# Nanobody mutations against a DUF2147 domain

A protein face built largely from β-strands poses an awkward chemical problem. Its side chains can put greasy methionines and aromatic rings right beside hydroxyls and charges, so a binder must cover the nonpolar patches without leaving buried polar groups unpaired. The target here was such a case, a DUF2147 domain-containing protein from Sphingomonadaceae.

Target: MMRAIAFLAVTLATPGMAADQFDLVCVSKTQTVRYRVDLAKGEACSDSCDRVWKMGEATTGELRLIDKRPDYRGDLEERSVVSRQSGEWHYDMSMSGSSSSRDGKCDPAPFSGFPAAKF

Starting nanobody: QVQLVESGGGVVQAGGSLRLSCAASGSLSFFNIMAWYRQAPGNVRRLVAAILPSGTVLNYEDSVRGRFTISRDNAENTVSLQMNSLKPEDTAIYYCNVEELPPFGSRSIQSWGQGTQVTVSS

Structure prediction before any mutation:
Amino acid sequence: MMRAIAFLAVTLATPGMAADQFDLVCVSKTQTVRYRVDLAKGEACSDSCDRVWKMGEATTGELRLIDKRPDYRGDLEERSVVSRQSGEWHYDMSMSGSSSSRDGKCDPAPFSGFPAAKF
Amino acid sequence: QVQLVESGGGVVQAGGSLRLSCAASGSLSFFNIMAWYRQAPGNVRRLVAAILPSGTVLNYEDSVRGRFTISRDNAENTVSLQMNSLKPEDTAIYYCNVEELPPFGSRSIQSWGQGTQVTVSS
Repeated sequence: MMRAIAFLAVTLATPGMAADQFDLVCVSKTQTVRYRVDLAKGEACSDSCDRVWKMGEATTGELRLIDKRPDYRGDLEERSVVSRQSGEWHYDMSMSGSSSSRDGKCDPAPFSGFPAAKF
Repeated sequence: QVQLVESGGGVVQAGGSLRLSCAASGSLSFFNIMAWYRQAPGNVRRLVAAILPSGTVLNYEDSVRGRFTISRDNAENTVSLQMNSLKPEDTAIYYCNVEELPPFGSRSIQSWGQGTQVTVSS
């Protein structure tokens, strides 16, 4: 009697791809910000995602979202530092040597995606 | 986005003083610039003074420097303009302005009040 040998196909999942793209919903007393983050590309945007920028440093412990842009009164710099373990959020915006900061918490959410490029 | 209501305008003799106040209703972004503008008859609206959330004054129009003082109360979301040593050339409609700088990097949002008349007589 011939024995049939069945080969089981094992589908390998690509590890880490879902973990490299996520949203962060960050809440403080005065604001809520939703970031969209792609760690693999080092890119982020906020809320409506009108602009995708190169984000700052990302380590195992911290995510640094830094955006610096010109304004007619001096450069604007926005800085968000998020603990990747606790979700603790420190937010800072500065202009003309004067800054304001707030603390809050971020929680991860499903990645919303970046807008398609037109060009 | 927010509603702004000015008060404190009126008629005053030259050398007198007035205090303008403006209250914002609704929620403001935590980083916003409050300002006063004025528009004399037949002229464009011009910046008088602007103030950051820290209380830092960005600028004064040269003609009001030393006479006018801008201030803000962040707990009440109000901006005020103390106007001393008033001159007939200060006669204008004064407008409150709030520029909100949202944290997501989109364009700022500007809100304007209805204006309050200031008339300085000789």

All structures and effects below came from computation, and none was measured in an experiment. Numbering runs sequentially along each chain and follows no antibody scheme. Each design was built on the best design so far and compared with it, beginning with the starting nanobody, which could not be placed reliably on the target.

## F30D and F31Y

Making F30D and F31Y in the nanobody's CDR1 weakened the modelled interaction. One ring became a carboxylate and the other gained a hydroxyl, but with no reliable binding geometry before or after, contacts could not explain the drop.

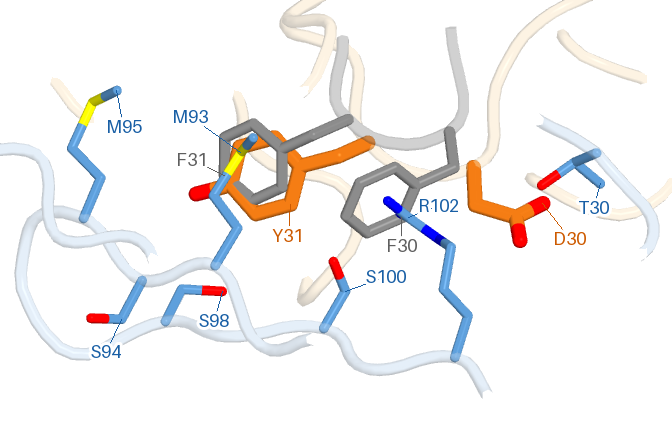
F30D and F31Y near target T30, M93, M95 and R102, with old side chains gray, new ones orange and target residues blue. Each close-up shows one of several predicted models, with close polar atoms joined by dashes; the discussion ignores those that don't recur across predictions.

## P53I and L101E

The modelled interaction also got weaker with P53I in CDR2 and L101E in CDR3. These removed a backbone constraint and charged a hydrophobic position. Placement stayed uncertain, so the cause was unclear.

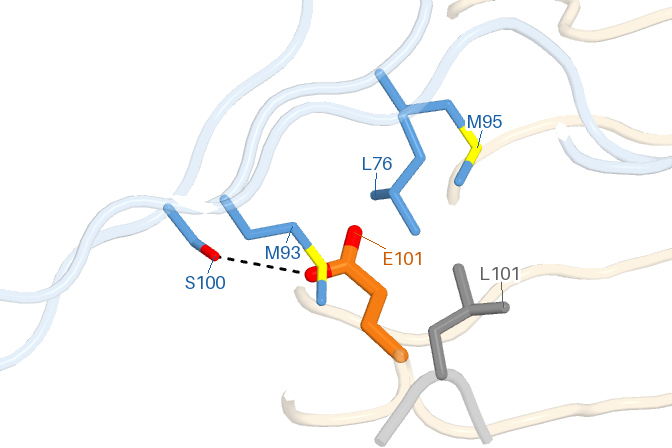
L101E beside target L76, M93, M95 and S100.

## F31Y and F104V

Pairing F31Y with F104V in CDR3 gave a weaker modelled interaction. Valine offered less surface than the ring it replaced, but there were still no trustworthy contacts to interpret.

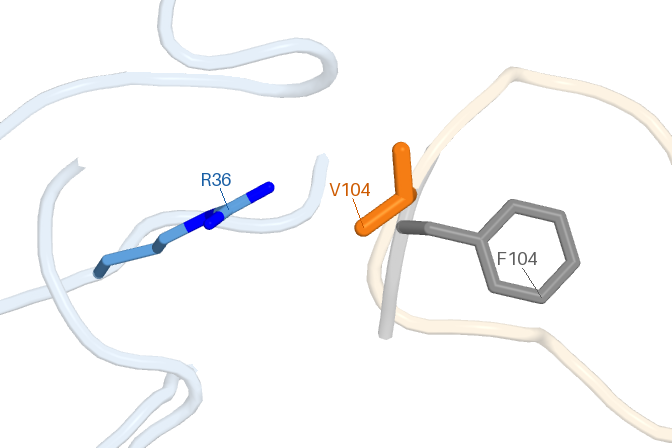
F104V near target R36, with the old binder laid onto the new pose.

## I33Y

I33Y alone, in CDR1, weakened the modelled interaction. A branched aliphatic group became a larger phenol without settling the nanobody on the target, so the starting sequence remained the best design so far.

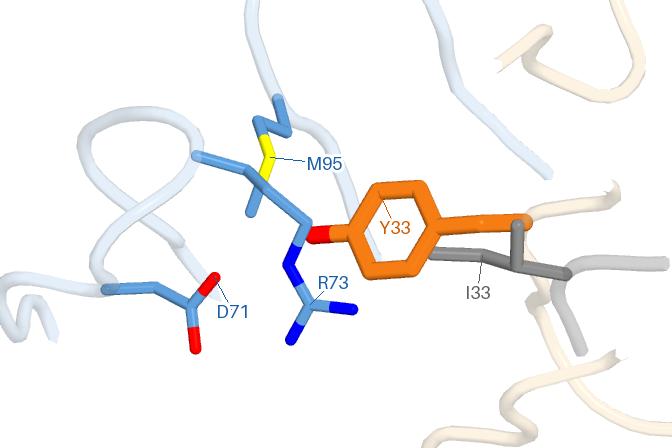
I33Y near target D71, R73 and M95.

## S54D

With S54D in CDR2, the modelled interaction got stronger. The nanobody now had a credible position, in which D54 hydrogen-bonded to target S98. A carboxylate is a good acceptor and may have helped anchor the loop against that strand. S54D was carried forward.

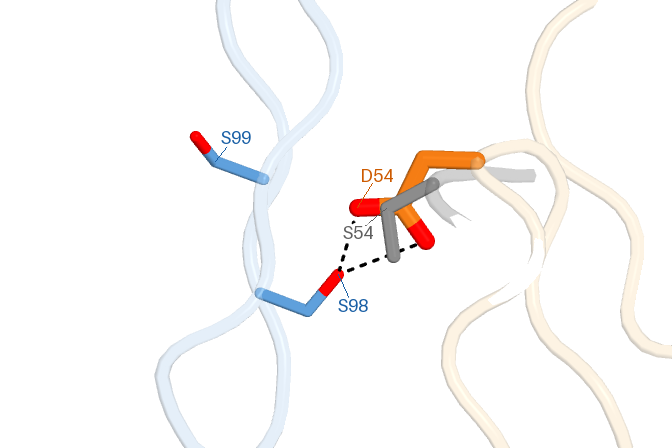
S54D beside target S98 and S99.

## F104D

F104D in CDR3 made the modelled interaction weaker. The phenylalanine had lain against a broad target patch including Y35, W53, L65 and Y91, while its backbone hydrogen-bonded to S46 and E78. With aspartate, the placement became unreliable. A negative charge was plausibly unwelcome so near target D67 and E78.

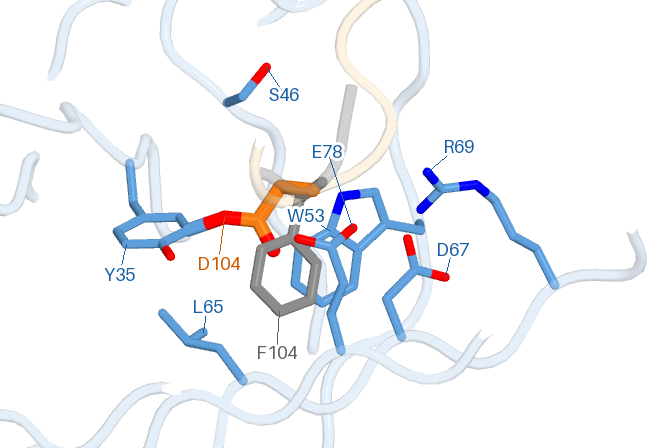
F104D among target Y35, S46, W53, L65, D67 and E78.

## L58F

A stronger modelled interaction followed L58F in CDR2. Leucine had touched target R73 and M95, whereas phenylalanine met Y72 and R73, probably a good setting for a ring, which can lie against both tyrosine and arginine.

Elsewhere, binder I33 reached target R73, and binder L52 and D54 settled against S98. Binder Y37 lost its hydrogen bond to Y72, and T56 left S98. L58F was kept alongside S54D.

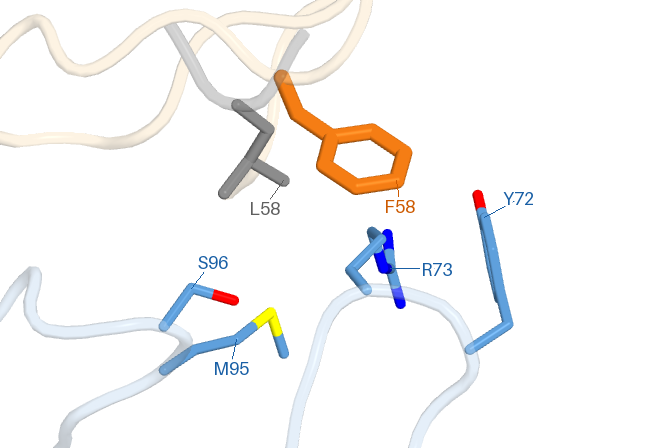
L58F beside target Y72, R73, M95 and S96.

## I33D and P103L

Combining I33D in CDR1 with P103L in CDR3 left the modelled interaction much weaker. I33 had rested on target R73 and M95. P103 had contacted target V33 and Y91, with a backbone hydrogen bond to S46. The new design had no dependable placement. Lost nonpolar contact or a looser CDR3 could each have been responsible.

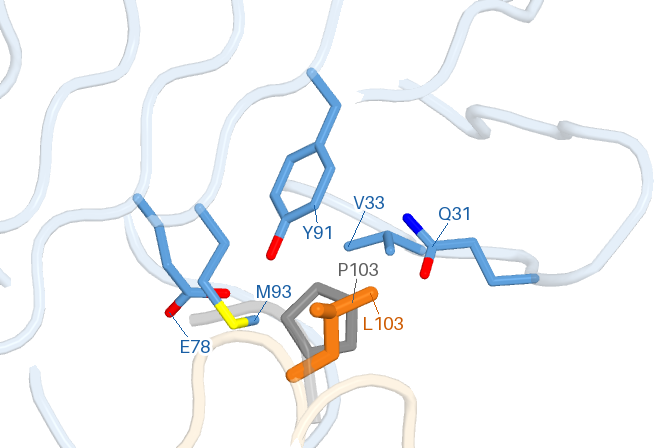
P103L near target Q31, V33, E78, Y91 and M93.

## E99D

Shortening a CDR3 acid with E99D weakened the modelled interaction. Both residues formed a salt bridge with target R73, but binder F58 lost target Y72 and the F104 backbone lost its bond to S46. New contacts from binder F31 to S100 and T56 to S98 evidently did not compensate. The shorter side chain may have preserved the ion pair at the cost of shifting its neighbours.

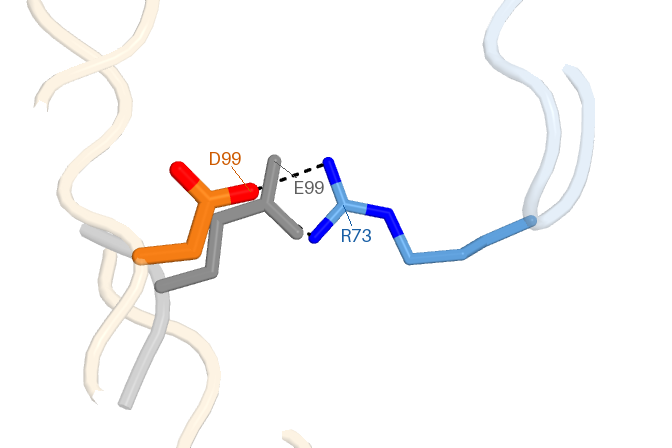
E99D beside target R73.

## F31E and S106D

F31E in CDR1 and S106D in CDR3 together produced a weaker modelled interaction. F31 had covered target M93, while S106 had hydrogen-bonded to target D50 and touched R51. Afterwards the binding geometry was uncertain. One new acid replaced a methionine's nonpolar partner and the other risked repelling D50, so either was suspect.

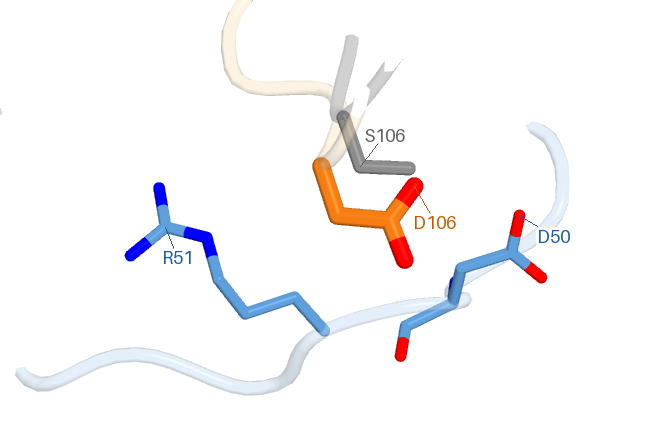
S106D beside target D50 and R51.

## F31V and F104L

The modelled interaction became much weaker with F31V and F104L. F31 had met target M93, and F104 the broad patch around Y35, W53 and Y91. With both rings gone, the nanobody could not be positioned reliably. Staying hydrophobic was not enough, though the two effects could not be separated.

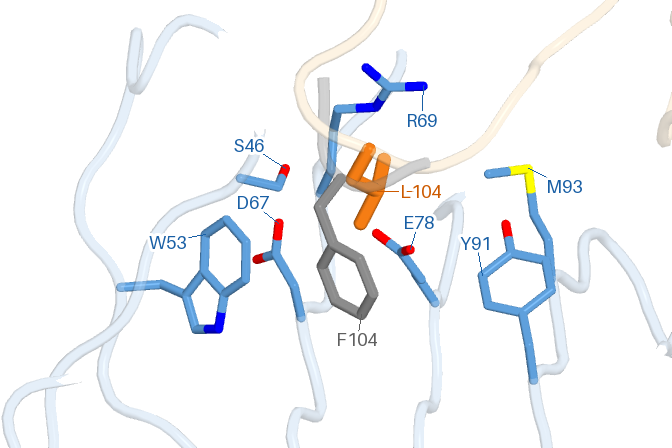
F104L among target S46, W53, D67, R69, E78 and Y91.

## I33Y and L52M

I33Y, this time with L52M in CDR2, greatly weakened the modelled interaction. I33 had contacted target R73 and M95, and L52 had contacted S98, but no credible arrangement survived. Since I33Y had also been unfavorable alone, tyrosine may have been too bulky there. The effect of methionine remained unknown.

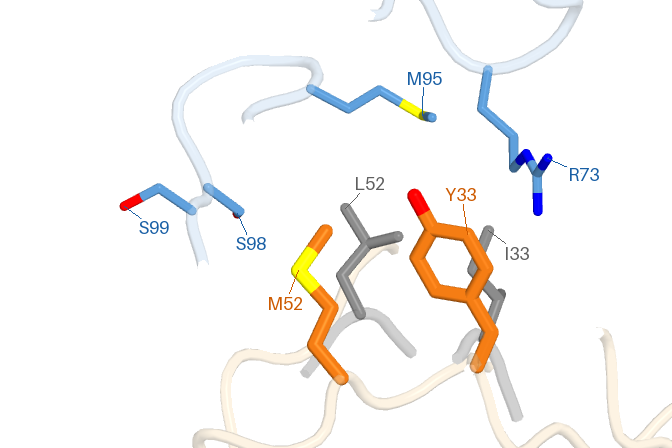
I33Y and L52M near target R73, M95, S98 and S99.

## L52F and D54S

L52F and the reversion D54S, both in CDR2, made the modelled interaction much stronger. Where leucine had touched only target S98, phenylalanine spanned M95, S96 and S98. S54 retained the contact and hydrogen bond that aspartate had made with S98, and added a backbone hydrogen bond. A broader ring and a small neutral neighbour plausibly fitted this stretch more closely, although neither was tested alone in this background.

Binder F31 gained target S98 and S99, and F104 gained Q31. Binder L101 lost M93, while P103 lost V33 and its bond to S46. Both mutations were carried forward with L58F.

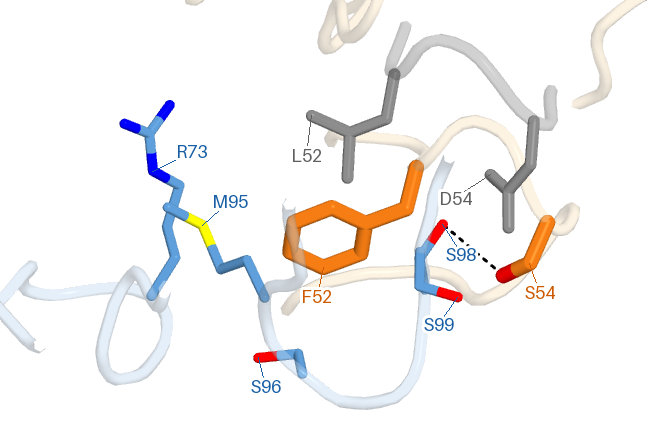
L52F and D54S beside target R73, M95, S96, S98 and S99.

## S29T and F104G

S29T in CDR1 and F104G in CDR3 strengthened the modelled interaction. S29 had lacked a steady partner, but T29 touched target T30 and made a backbone hydrogen bond to R102. Glycine gave up the ring's contacts, by now with target Q31, V33, W89 and Y91, yet retained both backbone bonds to S46 and E78.

Binder L101 gained target L76 and M93, and P103 regained V33, while F30 lost Y91, S100 and R102. Glycine may have let CDR3 settle in a way that valine, leucine and aspartate could not, but threonine could equally have driven the gain. Both were kept.

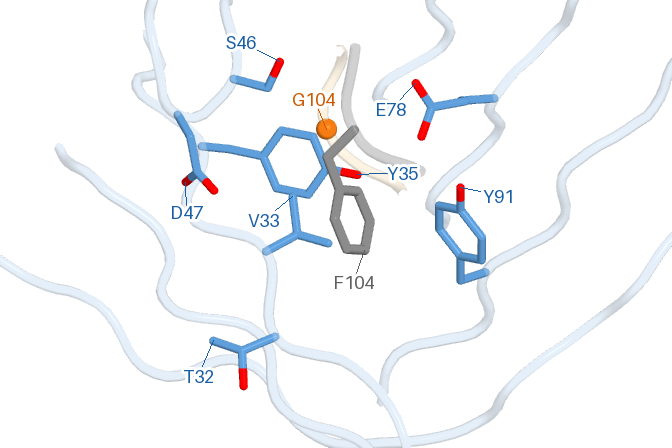
F104G near target V33, Y35, S46, E78 and Y91.

## P103L and G104L

Putting P103L and G104L into CDR3 made the modelled interaction far weaker. L103 kept proline's contacts with target Q31, V33 and Y91 and added W89, and binder F30 gained Y91, S100 and S101. However, the backbones at binder positions 104 and 105 both lost their hydrogen bonds to target E78, and L101 left L76. The proline-glycine pair probably supported a loop shape that mattered more than extra nonpolar surface.

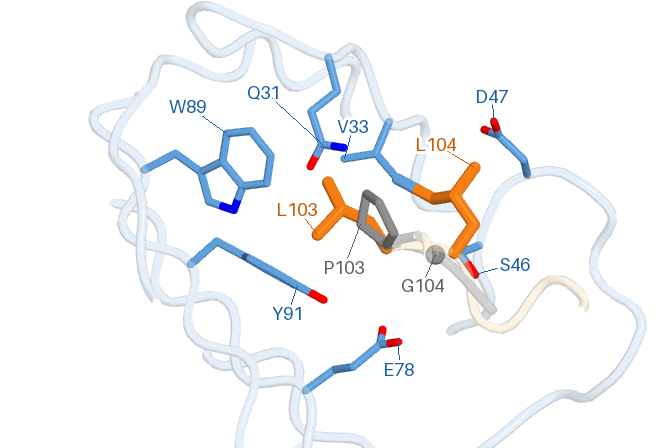
P103L and G104L among target Q31, V33, S46, E78, W89 and Y91.

## T29Y and F58M

With T29Y in CDR1 and F58M in CDR2, the modelled interaction got weaker. Y29 touched target Q31 and hydrogen-bonded to Q31 and Y91, replacing threonine's links to T30 and R102. M58 held target R73 but lost Y72.

Binder F30 gained target Y91, S100 and R102, while F31 lost S98 and S99, and S54 lost its backbone bond to S98. The new contacts apparently did not repay the losses along that strand and at Y72.

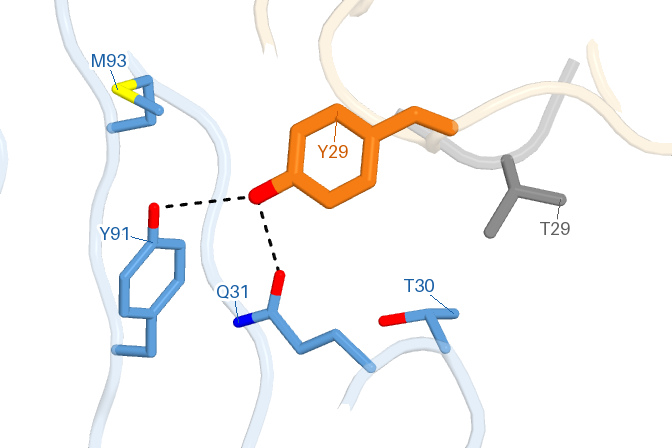
T29Y beside target T30, Q31, Y91 and M93.

## P53A and P103R

Replacing two prolines, with P53A in CDR2 and P103R in CDR3, sharply weakened the modelled interaction. P53 had only grazed target S98, whereas P103 had sat against Q31, V33 and Y91. The resulting placement was unreliable. Both loops may have loosened, and arginine was probably a poor match for a largely nonpolar spot.

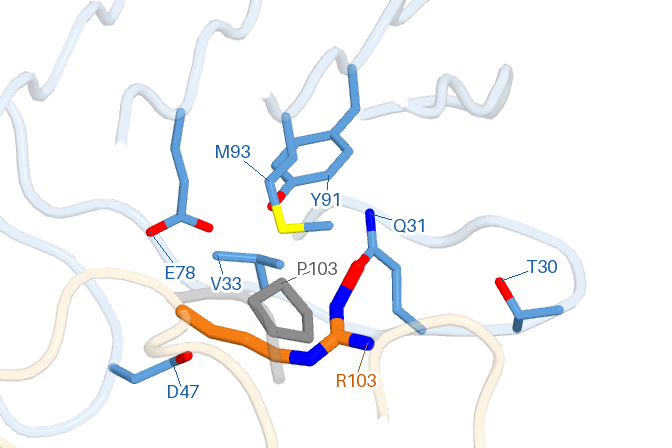
P103R near target Q31, V33, E78, Y91 and M93.

## What this target wants from a binder

The best design overall carried S29T, L52F, L58F and F104G, with position 54 back at serine. Its modelled interaction was much stronger than the starting nanobody's, and its interface was predicted with confidence.

Final nanobody: QVQLVESGGGVVQAGGSLRLSCAASGSLTFFNIMAWYRQAPGNVRRLVAAIFPSGTVFNYEDSVRGRFTISRDNAENTVSLQMNSLKPEDTAIYYCNVEELPPGGSRSIQSWGQGTQVTVSS

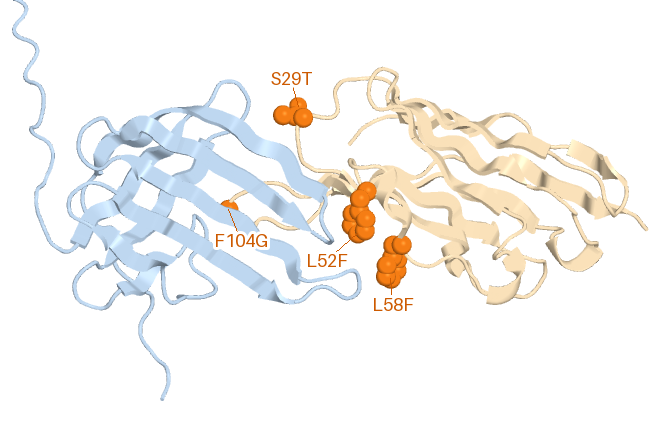
The final complex, with the target pale blue, the binder pale orange and side chains that differ from the start as orange spheres.

The predictions favor aromatic rings at binder positions 31, 52 and 58. F31 and F52 covered the target stretch from M93 to S99, and F58 met Y72 and R73. Target R73 also engaged the compact binder I33 and formed a salt bridge with E99, where glutamate did better than aspartate.

Elsewhere they favor small residues that allow backbone hydrogen bonds: binder T29 to target R102, S54 to S98, G104 to S46 and E78, and G105 to E78. Beside those glycines, binder L101 supplied nonpolar contact with target L76 and M93, and P103 with Q31, V33 and Y91.

The predictions argue against acids at binder positions 31, 33, 101 and 104, tyrosine at 33, and replacing P103. Many of these mutations were tested only in pairs, so the evidence is firmest for the single changes: I33Y, E99D and F104D were unfavorable, and L58F was favorable.